The chemical problem at this site on ribosomal protein uS10 from Desulfovibrio is to satisfy two kinds of surface at once. A strand edge offers backbone groups for hydrogen bonding, while beside it lies a hydrophobic patch bordered by charged side chains. The starting design, an 84-residue minibinder, meets the edge with its first strand and covers the patch with its second helix.

Target sequence: MTTVSSDRIRIKLKAYDYRILDKAVAEIVDTARNTGAGVAGPIPLPTNIHKYTIQRSVHVDKKSREQFEMRIHKRLMDILEPTQQTVDALGKLSLPAGVDVEIKL

Starting binder sequence: GHHHLPLSLRIRLRFTPRTVTMIVDPDIGGRPTRRTPHFDLAEELRRRPGEDPARLMRRARRRILAMAFRIAFDFRLLKRALRQ

Predicted starting complex, target first:
């Protein structure tokens, strides 16, 4: 253990498409490592499953309600000891549409 | 002010096929006060007809991401300075 209070940037990524999610995560990880920053994770977080029932406002068939599942995949990672070079390199990434990024400090 | 106000920052980015959104939530005794950049493809194409929509969207996502990481990096420096 080298530090008690890590100097880090915590990133949570979310997407409905796990393929674009993992690609975005991989790009961030590679970029951080190539600039000399450390990386903790990425780790999967529990997938949120949101069920939606579609019901017509005028008439409801007996048991013909339709349910949709929307799965939100999540990854959590930390960039450890980022430098100015790390920040500049991360700012050049081109992440795909369909990804939500949350940076927590 | 009042007692417990943890110094923290949360930056949320949302990349849809047509928009780029950033929300900054500084937890320094209040509501989000940072300007929230937003990019709307339909608006930008009206301003610049003939541009490649995919290129515009990629550029917008890159720019907002760069801004988000810059804000995060600067906020860390601010926190360190305030503890001194």
């Amino acid at each position: 253990m080298t530090t008690v209070s890590s100097d880090r940037i915590r990133i949570k990524l979310k997407a409905y498409d796990y393929r674009i999610l993992d690609k975005a995560v991989a790009e961030i990880v590679d970029t951080a490592r190539n600039t000399g920053a450390g990386v903790a994770g990425p780790i999967p977080l529990p997938t949120n499953i949101h069920k939606y029932t579609i019901q017509r406002s005028v008439h409801v068939d007996k048991k013909s309600r339709e349910q949709f599942e929307m799965r939100i995949h999540k990854r959590l990672m930390d960039i450890l000891e980022p430098t100015q070079q790390t920040v500049d390199a991360l700012g050049k990434l081109s992440l795909p549409a369909g990804v939500d990024v949350e940076i927590k400090l | 002010g009042h007692h417990h106000l943890p110094l923290s920052l949360r930056i949320r980015l949302r990349f849809t096929p047509r928009t780029v959104t950033m929300i900054v939530d500084p937890d320094i005794g209040g509501r989000p006060t940072r300007r929230t950049p937003h990019f709307d493809l339909a608006e930008e194409l009206r301003r610049r007809p003939g541009e490649d929509p995919a290129r515009l969207m990629r550029r917008a996502r890159r720019r907002i991401l760069a801004m988000a990481f810059r804000i995060a990096f600067d906020f860390r420096l601010l926190k360190r300075a305030l503890r001194q």

All structures and outcomes here come from computation, not from experiment. Every swap is in the binder, and each trial is compared with the incumbent, the best design so far, beginning with the starting sequence.

## Trial 1: strand and helix

With p.Leu9His, p.Leu13Met and p.Arg76Gln, computed binding goes down sharply. In the incumbent, the two leucines rest against target Leu105 and Val101, and Arg76 forms a salt bridge with target Asp7. The variant has no reliable placement, so its contacts are unknown. Lost hydrophobic packing and lost charge are both plausible causes.

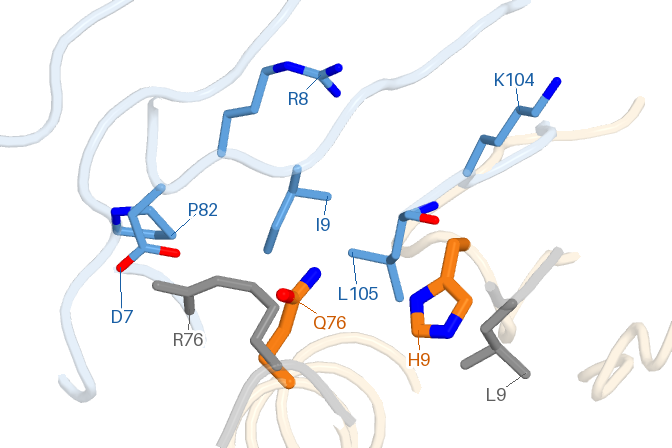
Overlay of p.Arg76Gln and p.Leu9His near target Asp7, Pro82 and Leu105, with old side chains gray, new ones orange and target residues blue. Each close-up shows one of several predicted models, with close polar atoms joined by dashes; some don't hold up in repeat predictions, and the text doesn't count them.

## Trial 2: two hydrophobic positions

The swaps p.Ile11Leu and p.Phe73Ile give a much poorer predicted binder. Binder Ile11 pairs its backbone with target Ile103, and Phe73 lies across target Thr83, Gln84 and Val87. No dependable pose emerges. Both replacements are hydrophobic, which suggests that shape matters at one or both positions.

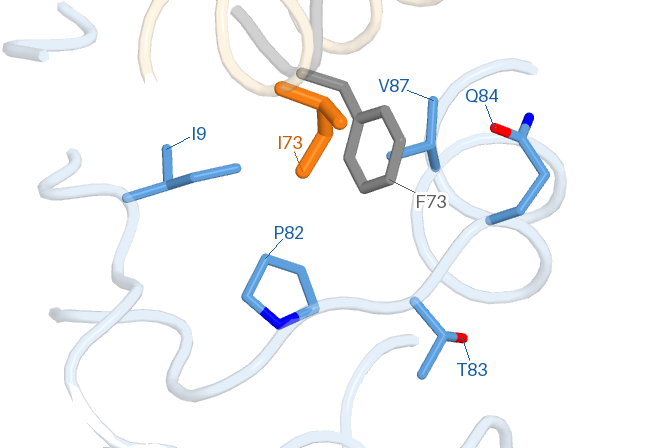
The p.Phe73Ile swap beside target Thr83, Gln84 and Val87.

## Trial 3: along the strand

Predicted binding is reduced by p.Leu9Phe with p.Arg12Ser. Phe9 keeps the backbone hydrogen bond to target Leu105 but loses the packing, and the short Ser12 hardly reaches target Glu102, which the arginine lay against. New links from binder Asp27 to target Lys104 and from binder Lys79 to the target Leu105 backbone apparently fail to compensate.

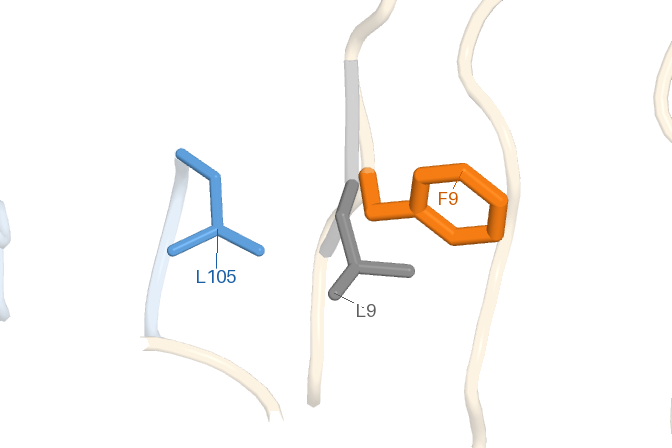
The p.Leu9Phe swap next to target Leu105.

## Trial 4: positions 9, 10 and 69

The modelled interaction gets far weaker with p.Leu9Gly, p.Arg10Asn and p.Phe69Met, and the binder cannot be placed with confidence. Glycine removes the side chain covering target Leu105, asparagine cannot form a salt bridge with target Glu102, and flexible methionine replaces a ring seated on target Ile11, Leu90 and Ile103. Any of these could contribute.

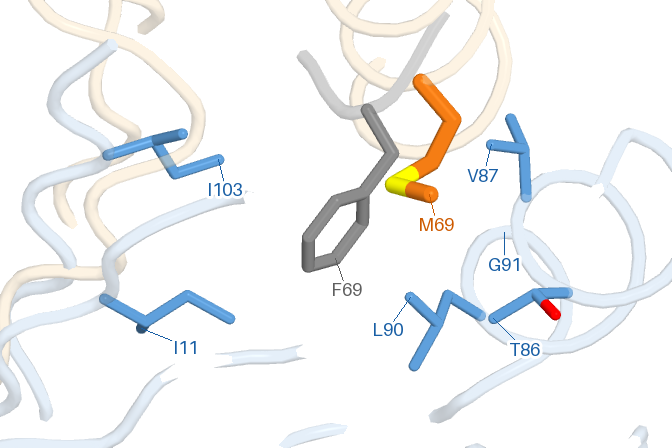
Overlay of p.Phe69Met among target Ile11, Leu90 and Ile103.

## Trial 5: positions 13, 15 and 79

Combining p.Leu13Ile, p.Phe15Trp and p.Lys79Leu yields a poorer predicted binder. Phe15 sits on target Leu95 and pairs with the backbone of target Gly98 and Val99, whereas Trp15 engages only Val99. Ile13 stops packing against target Val101, and position 79 gives up a faint contact. Binder Arg14 and Arg61 also lose their earlier contacts, so the bulkier indole may unsettle this end of the interface.

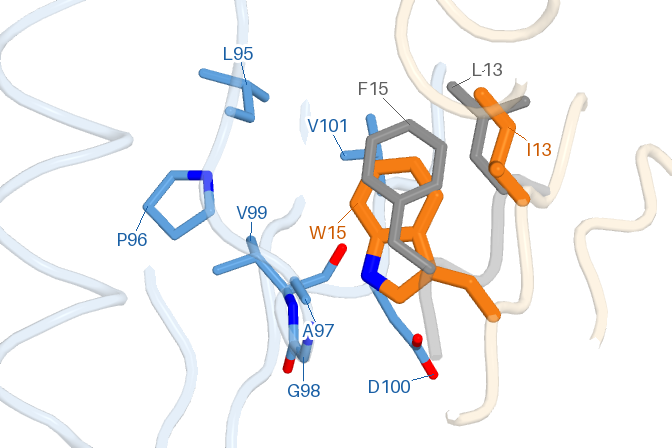
The p.Phe15Trp and p.Leu13Ile swaps along target Leu95 to Val101.

## Trial 6: loop and helix

With p.Thr16Ala, p.Pro17Glu and p.Phe73Tyr, computed binding goes up. The two loop positions only graze target Ala97, before and after. Tyr73 retains the ring's contacts with target Thr83, Gln84 and Val87 and adds a hydrogen bond to the Gln84 backbone. That bond is an attractive explanation, although the loop swaps could also matter. All three are carried forward in the new incumbent.

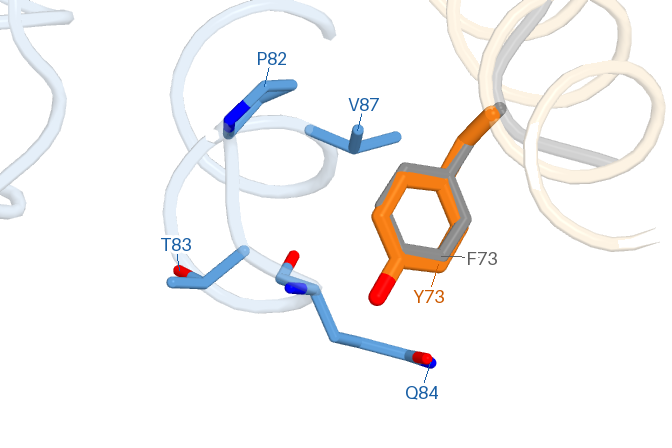
The p.Phe73Tyr swap beside target Pro82, Thr83, Gln84 and Val87.

## Trial 7: three helix positions

The variant carrying p.Arg58Gln, p.Phe69His and p.Tyr73Arg is a far poorer predicted binder. Binder Arg58 only brushes target Ser94, but the other swaps put polar groups where rings cover target Leu90, Ile103 and Val87. Burying such groups is usually costly, a possible reason why no credible pose is found.

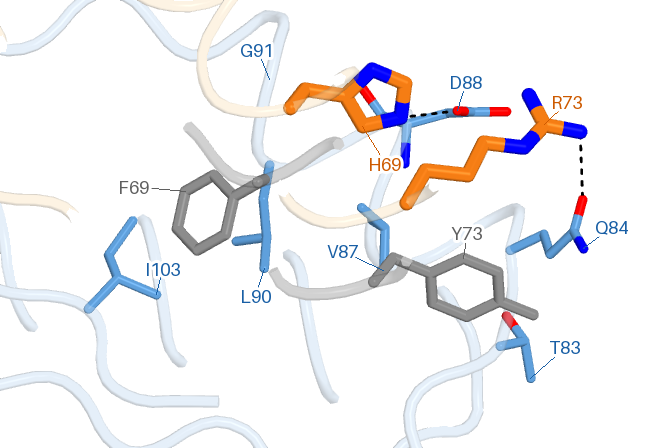
The p.Phe69His and p.Tyr73Arg swaps near target Gln84, Val87, Leu90 and Ile103.

## Trial 8: positions 14, 61 and 69

Predicted binding is greatly reduced by p.Arg14Ala, p.Arg61Gln and p.Phe69Ala. Position 14 loses its salt bridge to target Asp100, and position 61 its hydrogen bond to the target Leu95 backbone. Ala69 packs only against target Val87, probably leaving a hollow over target Ile11, Leu90 and Ile103. Binder Tyr73 loses its hydrogen bond too, so the disruption is widespread.

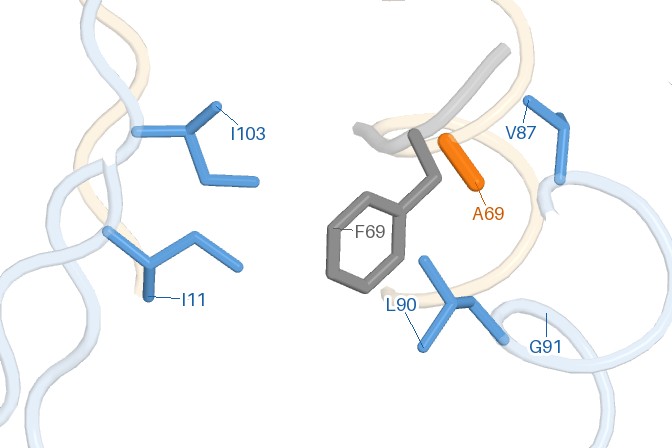
The p.Phe69Ala swap facing target Ile11, Val87, Leu90 and Ile103.

## Trial 9: two helix arginines

The swaps p.Arg62Gln and p.Arg76Met make a better predicted binder. Gln62 still lies against target Lys92 and now hydrogen-bonds to its backbone, while removing a positive charge beside that lysine. Met76 gives up a salt bridge to target Asp7 and a hydrogen bond to target Pro82, instead packing against target Asp7, Arg8 and Pro82. Less like-charge repulsion may help at either position. Both swaps join the incumbent.

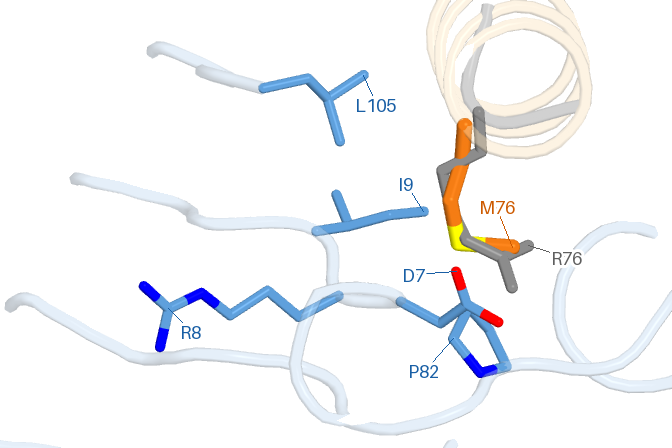
The p.Arg76Met swap among target Asp7, Arg8 and Pro82.

## Trial 10: arginines 10 and 83

With p.Arg10Met and p.Arg83Phe, the modelled interaction gets much weaker. Met10 keeps contact with target Glu102 but not Lys104. Phe83 makes no lasting contact, whereas the arginine hydrogen-bonds to target Ser6 and pairs with target Asp7. The binder shifts position, perhaps because it has lost that polar anchor.

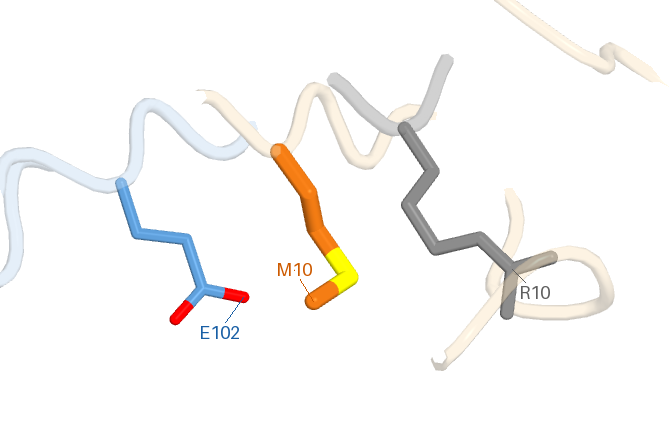
Overlay of p.Arg10Met beside target Glu102.

## Trial 11: positions 68, 69 and 75

Computed binding goes down steeply with p.Ala68Glu, p.Phe69Tyr and p.Phe75Leu, and the pose is too uncertain to read. The swaps add a charge near target Ile103, add a hydroxyl to the ring on the hydrophobic patch, and shrink a side chain resting on target Leu105. Unlike Tyr73, Tyr69 may find no hydrogen-bond partner, but its effect is not isolated.

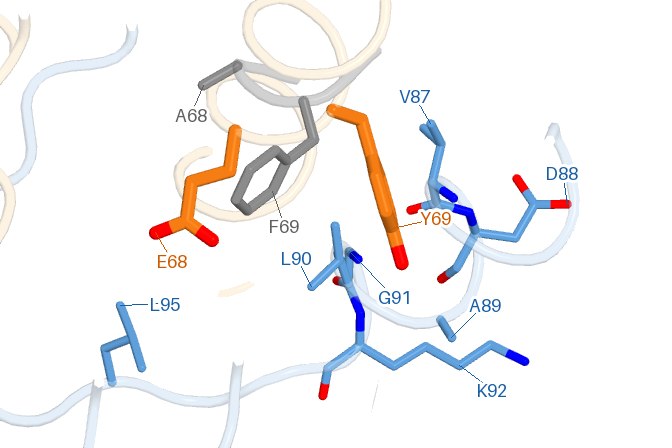
Overlay of p.Phe69Tyr and p.Ala68Glu near target Val87, Leu90 and Gly91.

## Trial 12: positions 15, 75 and 83

A poorer predicted binder results from p.Phe15Tyr, p.Phe75Val and p.Arg83Lys. Tyr15 keeps the backbone pairing and adds contact with target Pro96, and Val75 still reaches target Leu105. Lys83 holds the hydrogen bond to target Ser6 but not the salt bridge to target Asp7. That is the clearest loss, though the other swaps may share responsibility.

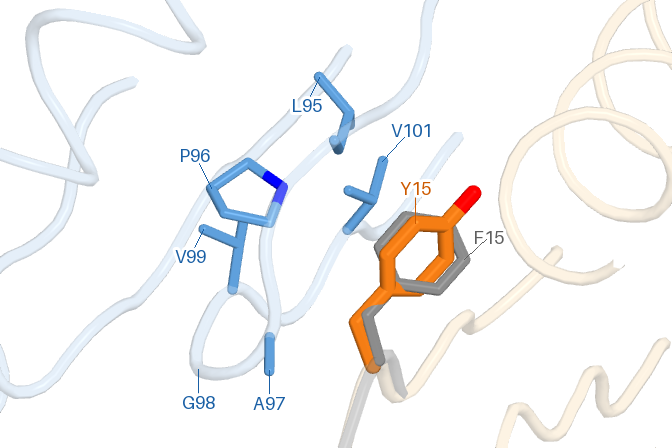
The p.Phe15Tyr swap beside target Leu95, Pro96, Gly98 and Val99.

## Trial 13: two leucines

Predicted binding is essentially unchanged by p.Leu5Ile and p.Leu13Ile. Position 5 stays clear of the target. Ile13 keeps its backbone bond to target Val101, and binder Phe15 picks up the packing it loses. This tolerance suggests that the decline in trial 5 owes more to the other swaps there. The incumbent stays.

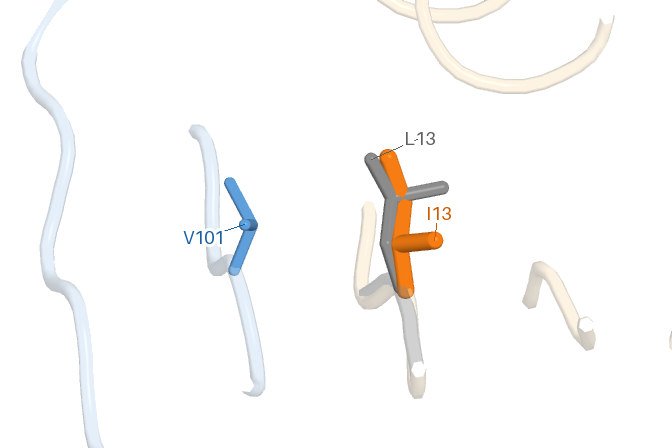
The p.Leu13Ile swap next to target Val101.

## Trial 14: positions 10 and 73

The pair p.Arg10Tyr and p.Tyr73Val makes the modelled interaction far weaker. Tyr10 touches target Lys104 but leaves Glu102. Val73 reaches only target Val87, giving up Pro82, Thr83 and Gln84, hydrogen bond included. A small branched side chain seems unable to span this surface, consistent with trial 2, although both trials include a second swap.

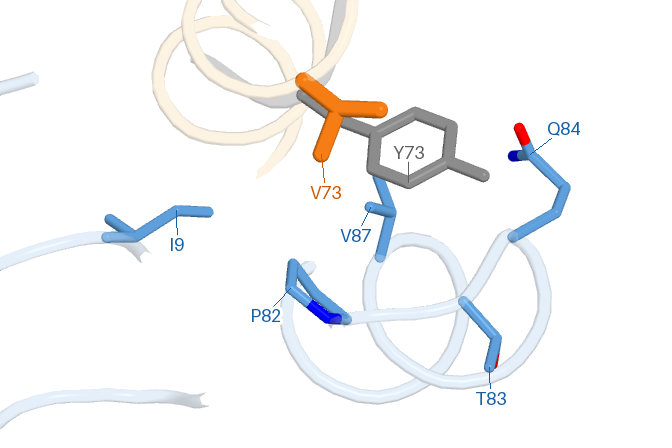
The p.Tyr73Val swap facing target Pro82, Thr83, Gln84 and Val87.

## Trial 15: strand and loop

With p.Leu9Tyr, p.Ala16Gly and p.Glu17Arg, predicted binding is sharply reduced. The binder moves: Tyr9 leaves target Leu105 to graze Leu95 and Val99, and the loop leaves target Ala97. Backbone bonds from binder Ile11 and Leu13 vanish. Binder Arg12 gains salt bridges to target Asp100 and Glu102, but these appear to be a poor substitute for strand pairing.

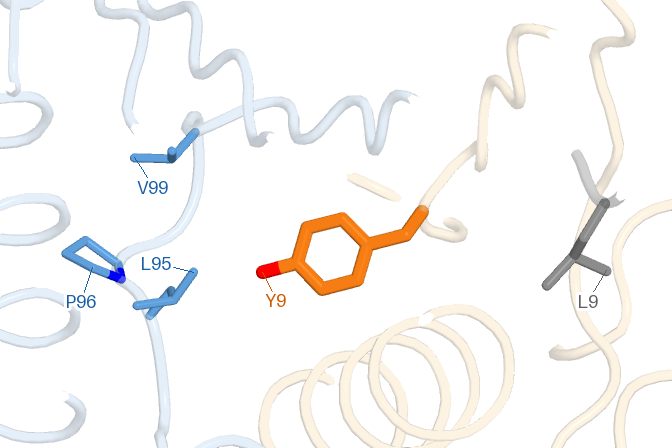
Overlay of p.Leu9Tyr near target Leu95, Pro96 and Val99.

## Trial 16: positions 17, 68 and 70

The swaps p.Glu17His, p.Ala68Arg and p.Arg70Met produce a much poorer predicted binder, with no trustworthy pose. Binder Glu17 is peripheral, but Arg70 forms a salt bridge with target Asp88 that methionine cannot reproduce. Arg68 also brings bulk and charge near target Ile103, so there are at least two candidate causes.

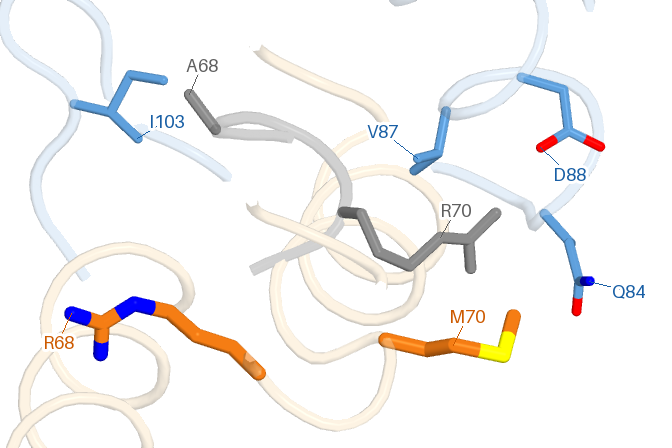
Overlay of p.Arg70Met and p.Ala68Arg near target Gln84, Asp88 and Ile103.

## Trial 17: positions 51 and 78

Computed binding holds about level with p.Glu51Ala and p.Leu78Phe. Neither position makes a persistent target contact before or after, which probably explains the tolerance, although binder Ala72 stops packing against target Ile9. Neither swap is kept.

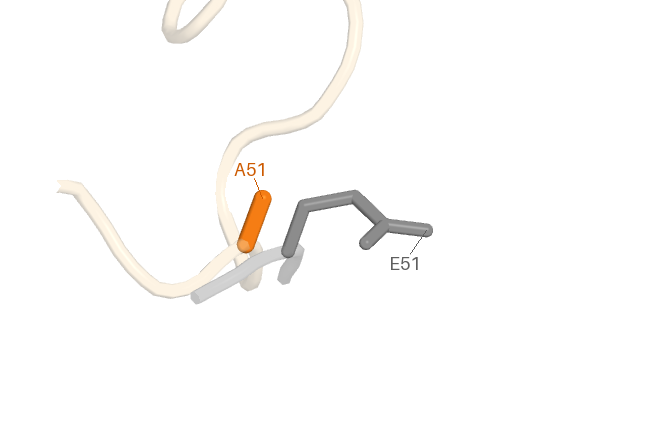
The p.Glu51Ala swap, with no target residue close enough to draw.

## Trial 18: middle of the helix

Predicted binding is heavily reduced by p.Leu65Ala, p.Ala68Tyr and p.Phe69Ala. The alanines remove side chains covering target Leu93 and Leu95 and target Ile11, Leu90 and Ile103. No reliable arrangement emerges, suggesting that a ring at position 68 cannot replace the lost hydrophobic bulk.

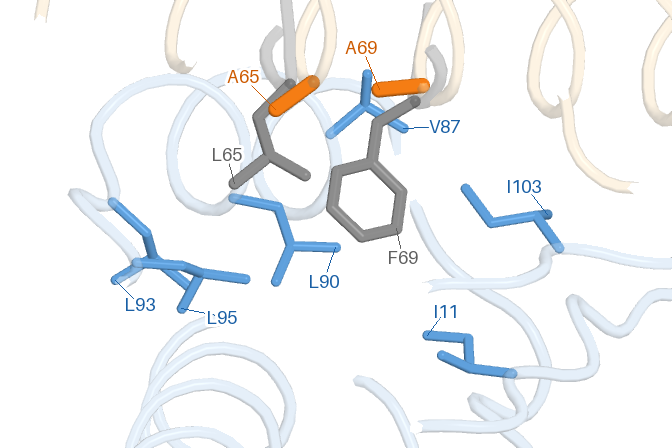
Overlay of p.Phe69Ala and p.Leu65Ala facing target Ile11, Leu90, Leu93, Leu95 and Ile103.

## The resulting design

The overall best is the trial 9 design, carrying p.Thr16Ala, p.Pro17Glu, p.Arg62Gln, p.Phe73Tyr and p.Arg76Met. It is a far better predicted binder than the start, with a confidently modelled interface.

Final binder sequence: GHHHLPLSLRIRLRFAERTVTMIVDPDIGGRPTRRTPHFDLAEELRRRPGEDPARLMRRARQRILAMAFRIAYDFMLLKRALRQ

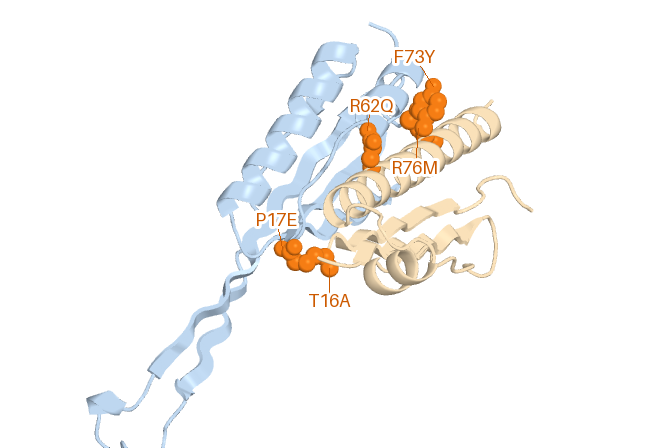
The whole final complex, with the target pale blue, the binder pale orange and side chains that differ from the start as orange spheres.

## What this target wants

The predictions favor a strand whose positions 9, 11, 13 and 15 pair with the target backbone from Leu105 to Gly98. Leucine is preferred at 9 and phenylalanine at 15, while 13 accepts leucine or isoleucine. Arginines at 10, 12 and 14 suit the face bearing target Asp100 and Glu102.

On the binder helix, they favor hydrophobic Leu65, Phe69 and Phe75 over the target's aliphatic side chains, a small residue at 68, and a hydrogen-bonding ring, tyrosine, at 73. Neutral Gln62 and Met76 suit the surroundings of target Lys92 and Arg8. Positive charge belongs opposite acids, with binder Arg70 at target Asp88 and binder Arg80 and Arg83 at target Asp7.

Because swaps always come in groups, these preferences are inferences. The computed results argue against shrinking the rings at 69 and 73, placing polar groups on the hydrophobic patch, removing the salt bridges at 70 and 83, and disturbing the strand pairing.